# Design review: a minibinder against an MmcQ/YjbR family protein

The starting design was a helical, 70-residue minibinder modelled against a mostly helical patch of an MmcQ/YjbR family DNA-binding protein from Oscillospiraceae.

Target: MSRPAQKQRLAAFAQEAFGVLPEYLWADSPGCFVLRHPISKKWFAVFMEVSGRRLGLESGEMVSIVNVKCDPLLIGSLLMEEGFFPAYHMNKSLWISILLDEKTGDKHIASLLEMSYEAVSLKRKKRRGAQEKSGELNP

Starting design: MDEEIEKILAKLPKKIREAMKEVVEKAKEKGINFTAENVKKLLKYGRKRMTIRGIVIFFKLLLHQIEKRQ

The predicted pose of the binder on its target:
């Protein structure tokens, strides 16, 4: 019995782990969906089908990727791995693209999804905002 | 492991201590020697930006990156 594609396995992981389901927000891109944190309502994953040339690959064949929020300290290291690319369409300082071609293992991508989920779960401005509010509110 | 690093780690919650200890030990096996100053900076960085669960996930991902180095 053949395995579902990696994209489908990761969506199933997210449902089991976070209780979230894909949201298809682009009618002209039916293979693209987001995963949204149920409390903060922020996206933590964006699944897309893109030309390999958009990732800098020589082949223009369509490939599947997932974009996740990634801690800046890990982005540089991850970009040195095969299958990791500067974020497609998302802020490259905060997101990274992962090629879903079975070469990067499910467990590794699942950990990155967990990190992204945790990253959007914070009321960030509440804690950072105490220090940055002083700077922002100090006209 | 460096005694000064051990002292820093001993003050941490168990899950963070264990995750960071694995990072330091694996890095040493790969020729990357953490200093006590680097450990302090990394912990301070994590505490500013992450939940406790987030810090643990971050260190597990860092461990994975170190393990992949040749």
């Amino acid at each position: 019995m053949s395995r579902p594609a990696q994209k489908q396995r990761l969506a199933a992981f997210a449902q089991e782990a976070f209780g979230v389901l894909p949201e298809y927000l682009w009618a002209d891109s039916p293979g693209c969906f987001v995963l949204r944190h149920p409390i903060s309502k922020k996206w933590f994953a964006v699944f897309m089908e893109v030309s390999g040339r958009r990732l800098g690959l020589e082949s223009g064949e369509m490939v599947s990727i997932v974009n996740v929020k990634c801690d800046p300290l890990l982005i540089g290291s991850l970009l040195m791995e095969e299958g990791f690319f500067p974020a497609y369409h998302m802020n490259k300082s905060l997101w990274i693209s992962i090629l879903l071609d079975e070469k990067t293992g499910d467990k590794h991508i699942a950990s990155l999804l967990e990190m992204s989920y945790e990253a959007v779960s914070l009321k960030r401005k509440k804690r950072r905002g105490a220090q940055e509010k002083s700077g922002e509110l100090n006209p | 492991m460096d005694e000064e690093i051990e002292k820093i780690l001993a003050k941490l919650p168990k899950k963070i201590r264990e995750a960071m200890k694995e990072v330091v030990e694996k890095a040493k096996e790969k020729g990357i020697n953490f200093t006590a100053e680097n450990v302090k900076k990394l912990l301070k960085y994590g505490r500013k930006r992450m939940t406790i669960r987030g810090i643990v996930i971050f260190f597990k991902l860092l461990l994975h990156q170190i393990e992949k180095r040749q």

All structures, and every judgment of whether a substitution strengthened, weakened or maintained binding, came from computation rather than measurement.

The binder's fourth helix supplied most of the interface. Its I57, F58, L61 and L62 covered a hydrophobic patch formed by target L73, L74, L112 and M115. Around this patch, binder Y45 and M50 met target D71, while binder T51 and R53 engaged target E118. Toward the helix's end, H64 hydrogen-bonded to target H108, Q65 to target S77 and E81, and K68 formed a salt bridge with target E81. All substitutions below were in the binder.

## F58→Y, L61→R, L62→H and K68→R

With F58→Y, L61→R, L62→H and K68→R, predicted binding fell far below that of the starting design. The variant could not be placed reliably on the target. Binder L61 had nestled among target L74, S111, L112 and M115, so burying a charge there was a plausible cost, though the substitutions were not separated.

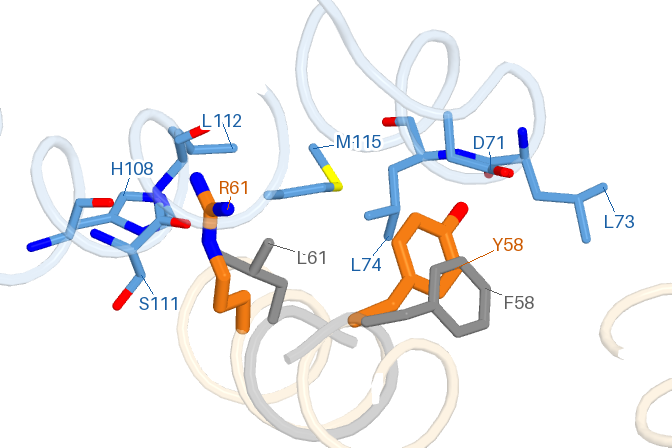
F58→Y and L61→R overlaid on the earlier pose near target L73, L74 and M115, with old side chains gray, new ones orange and target residues blue. Each close-up shows one of several predicted models, with close polar atoms joined by dashes; the text counts only contacts that most of the models share.

## L42→I and F58→L

The variant carrying L42→I and F58→L underperformed the starting design in silico. Leucine at 58 still touched target D71 and L74 but no longer reached L73, and position 42 lost its marginal contact with that same residue. Reduced cover of target L73 may explain the decline.

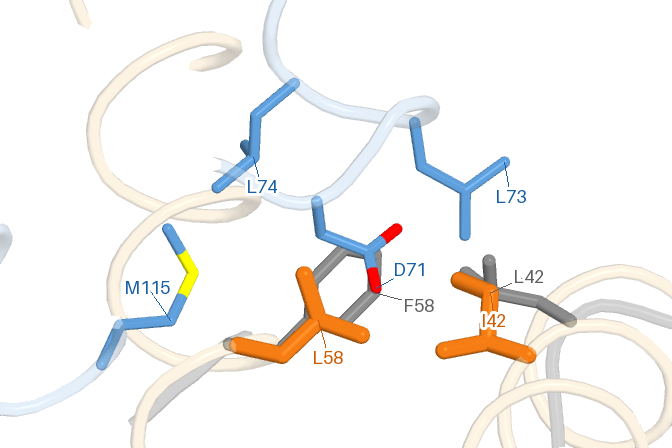
F58→L and L42→I beside target D71, L73, L74 and M115.

## R47→E and F58→Y

Pairing R47→E with F58→Y was strongly disfavored by the calculation, and no dependable binding pose emerged. Binder R47 had made no lasting target contact, whereas F58 lay against target D71, L73 and L74. Either a hydroxyl near those leucines or added negative charge near an acidic site could have been responsible.

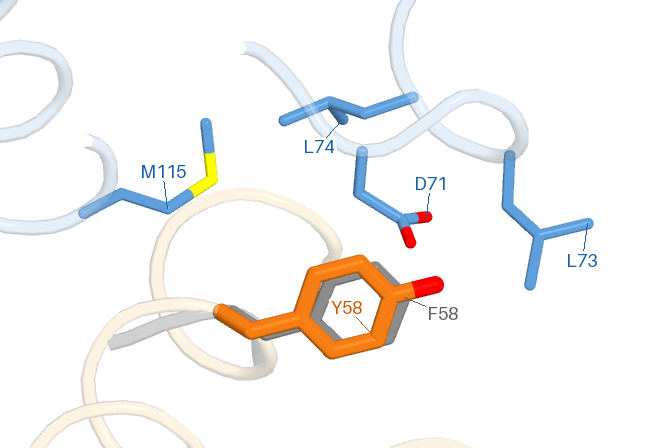
F58→Y with target D71, L73, L74 and M115.

## Y45→L, R49→E, T51→I and I57→V

Together, Y45→L, R49→E, T51→I and I57→V greatly reduced predicted binding and left the pose uncertain. Leucine and isoleucine lack the hydroxyls with which binder Y45 and T51 could hydrogen-bond to target D71 and E118, respectively. Glutamate at 49 may also have repelled target D71.

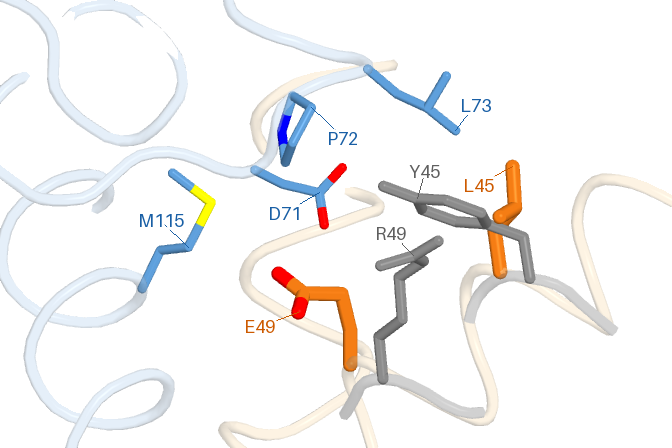
Y45→L and R49→E overlaid on the earlier pose, with target D71, P72, L73 and M115.

## Y45→R and M50→A

The Y45→R and M50→A variant underperformed badly in silico, with no well-defined placement. Both original residues had rested on target D71, and the tyrosine also on L73. Arginine might seem a good partner for aspartate, but it apparently could not make up for losing the ring and the methionine's bulk.

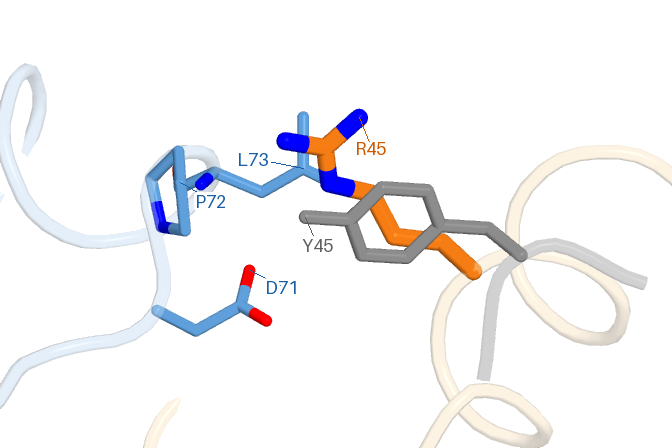
Y45→R overlaid on the earlier pose near target D71, P72 and L73.

## L62→K

On its own, L62→K sharply reduced predicted binding. The leucine had leaned on target L74, while the lysine variant had no trustworthy pose. A charge was probably costly beside this hydrophobic patch.

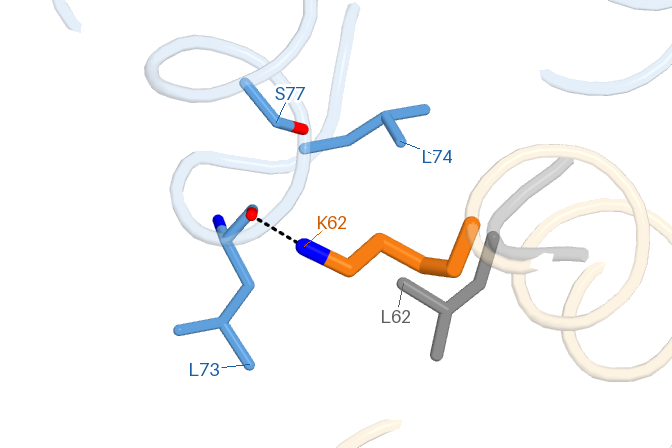
L62→K beside target L73, L74 and S77.

## E4→K, K21→R, E29→K and I57→V

After E4→K, K21→R, E29→K and I57→V, predicted binding was essentially unchanged, and the variant was not kept. The first three positions, in helices 1 and 2, made no persistent target contact. Valine preserved the packing of position 57 against target E114 and M115, suggesting that isoleucine's extra carbon was dispensable.

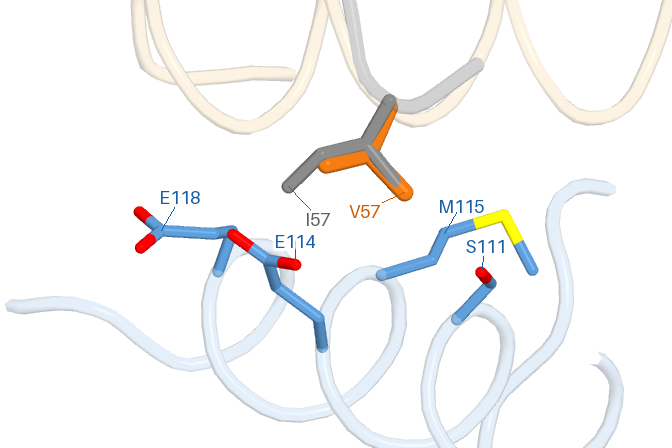
I57→V with target S111, E114, M115 and E118.

## F58→I and Q65→H

The calculation heavily disfavored F58→I combined with Q65→H and gave no reliable pose. Isoleucine removed the aromatic ring from the central patch. Histidine may also have been unable to reproduce the flexible glutamine's hydrogen bonds to target S77 and E81.

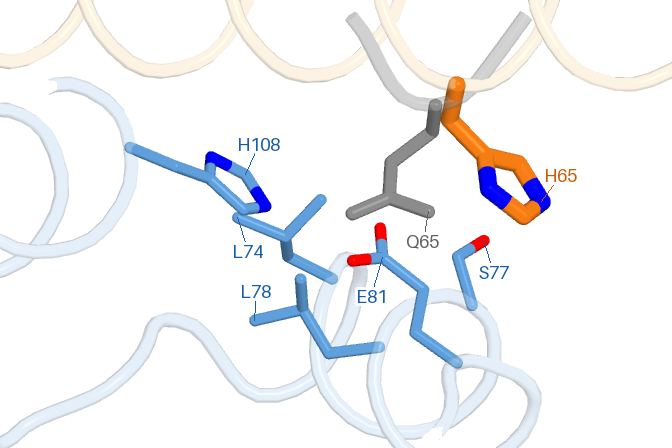
Q65→H among target L74, S77, L78, E81 and H108.

## H64→R

H64→R outperformed the starting design in silico and became the running best. Arginine kept the hydrogen bond and packing with target H108 and added a salt bridge to target E81. Binder K68 gave up its own bridge to that glutamate, while Q65 gained packing against target S77. The long, charged side chain seemed to help by engaging both target residues at once.

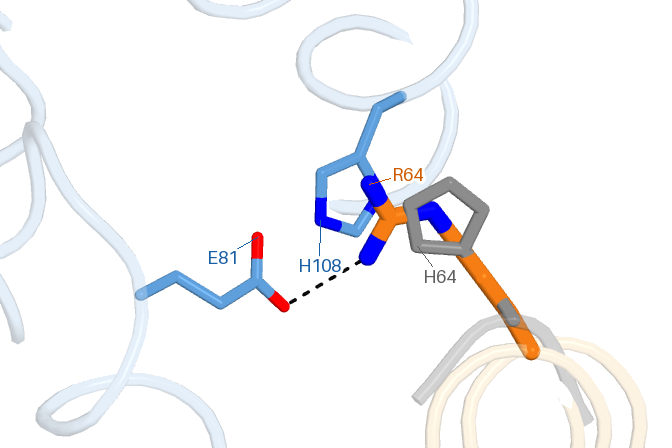
H64→R with target E81 and H108.

## E18→R

Adding E18→R to the running best left predicted binding about the same, so it was not carried forward. Neither side chain at this helix 2 position made sustained contact with the target.

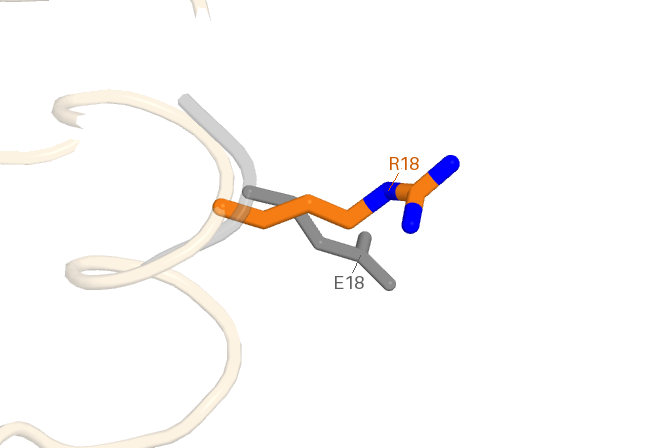
E18→R, with no target residue near enough to draw.

## R53→V

Predicted binding dropped steeply with R53→V. The arginine had formed salt bridges with target E114 and E118 and lain against the latter, and without it the pose became uncertain. Short, uncharged valine presumably offered neither the reach nor the charge to suit this acidic edge.

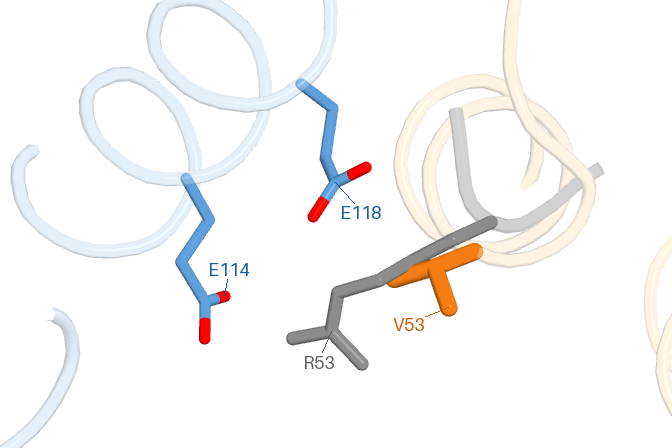
R53→V beside target E114 and E118.

## Y45→H and I52→R

Y45→H with I52→R improved predicted binding, and both joined H64→R in the running best. Histidine, another polar ring, retained tyrosine's hydrogen bond to target D71 and its packing against D71 and L73. Binder R52 found no stable partner on the target, and binder R49 lost a salt bridge to target D71. These contacts did not explain the gain.

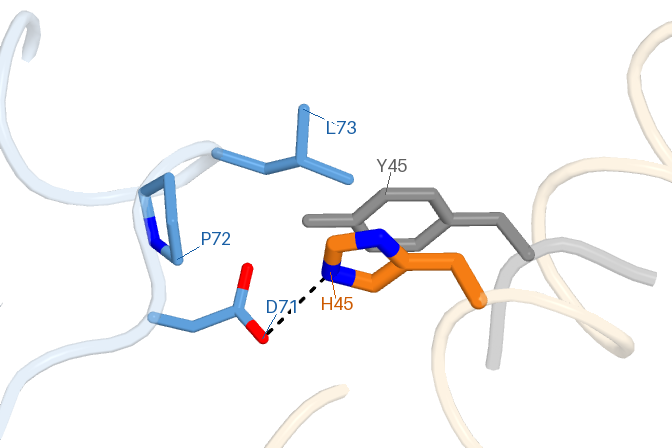
Y45→H with target D71, P72 and L73.

## R53→K and R64→K

The variant with R53→K and R64→K underperformed the running best in silico. Binder K53 still lay against target E118 but lost the salt bridges to E114 and E118. Binder K64 let go of target E81 and H108 and only grazed S111, although binder K68 recovered its bridge to E81. Since charge was conserved, arginine's reach and broad hydrogen-bonding group probably mattered at one or both positions.

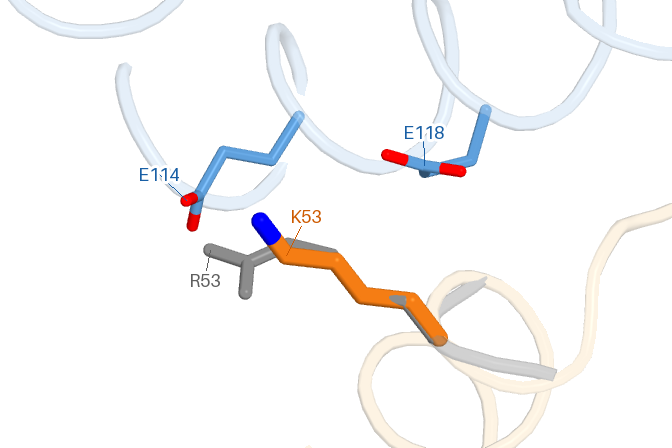
R53→K beside target E114 and E118.

## F58→Y and L62→V

F58→Y together with L62→V was strongly disfavored by the calculation. Tyrosine gained a hydrogen bond to target D71 but lost contact with L73, and valine scarcely reached target L74. The new hydrogen bond apparently did not compensate for the poorer hydrophobic fit.

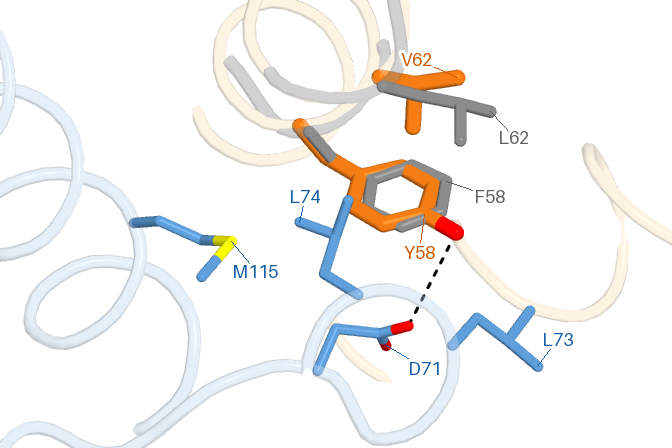
F58→Y and L62→V with target D71, L73, L74 and M115.

## T51→Y

The single substitution T51→Y greatly reduced predicted binding. This loop position exchanged its hydrogen bond to target E118 for packing against target L122. The small hydroxyl-bearing residue likely anchored the start of helix 4 in a way the bulky ring could not.

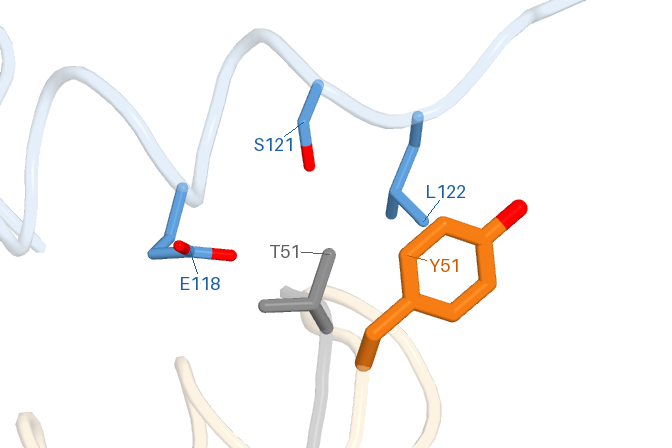
T51→Y near target E118, S121 and L122.

## I16→V, I57→V, L62→M and R69→L

The calculation favored I16→V, I57→V, L62→M and R69→L over the running best, and all four were kept. Binder V57 touched target S111 as well as E114 and M115, and binder F58 gained contact with target M115. However, binder M62 only brushed target L74, and binder R53 lost its bridge to target E114. Positions 16 and 69 stayed off the interface. The helix may have settled more snugly, but no single substitution could be credited, and I57→V had earlier appeared in a neutral variant.

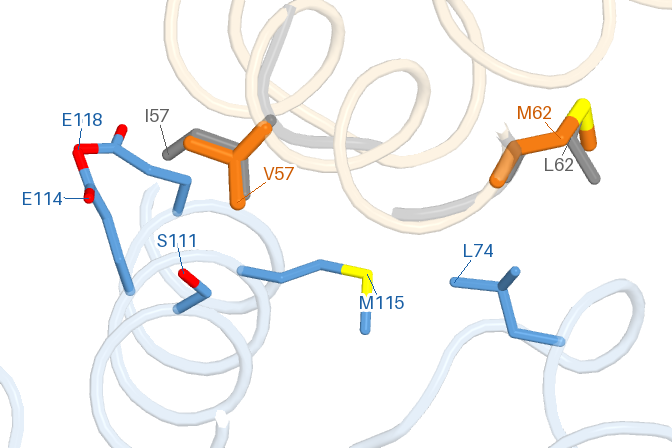
I57→V and L62→M with target L74, S111, E114, M115 and E118.

## The final design

The best design overall carried I16→V, Y45→H, I52→R, I57→V, L62→M, H64→R and R69→L. It far outperformed the starting design in silico, and its interface was predicted with confidence.

Final design: MDEEIEKILAKLPKKVREAMKEVVEKAKEKGINFTAENVKKLLKHGRKRMTRRGIVVFFKLMLRQIEKLQ

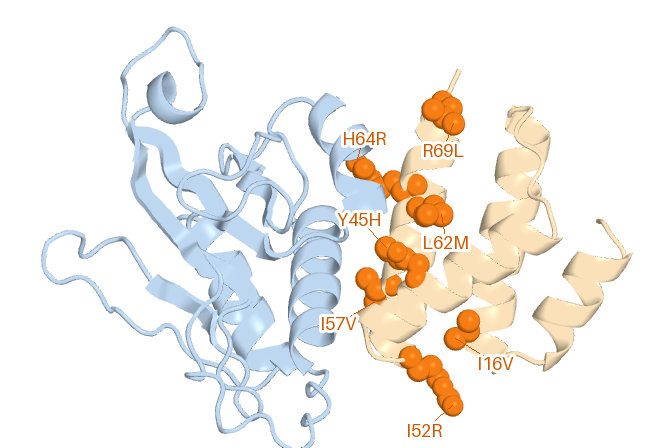
The final complex, with the target pale blue, the binder pale orange and side chains that differ from the start as orange spheres.

## What this target wants from a binder

The predictions favored a hydrophobic helix face over target L73, L74, L112 and M115, with valine or isoleucine at binder position 57, phenylalanine at 58 and leucine at 61. Every variant that replaced F58 fared worse, though each also carried other substitutions. Position 62 accepted leucine or methionine, and avoiding charge there seemed more important than close packing.

At the rim, the predictions favored a hydrogen-bonding ring at 45 for target D71, threonine at 51 and arginine at 53 for target E118, and arginine at 64 for target E81 and H108. Glutamine at 65 held target S77 and E81 and lysine at 68 rested on E81, though neither was varied alone.

The calculation disfavored charge on the hydrophobic face, a bulky ring at 51, a short nonpolar residue at 53, and lysines replacing both arginines at 53 and 64.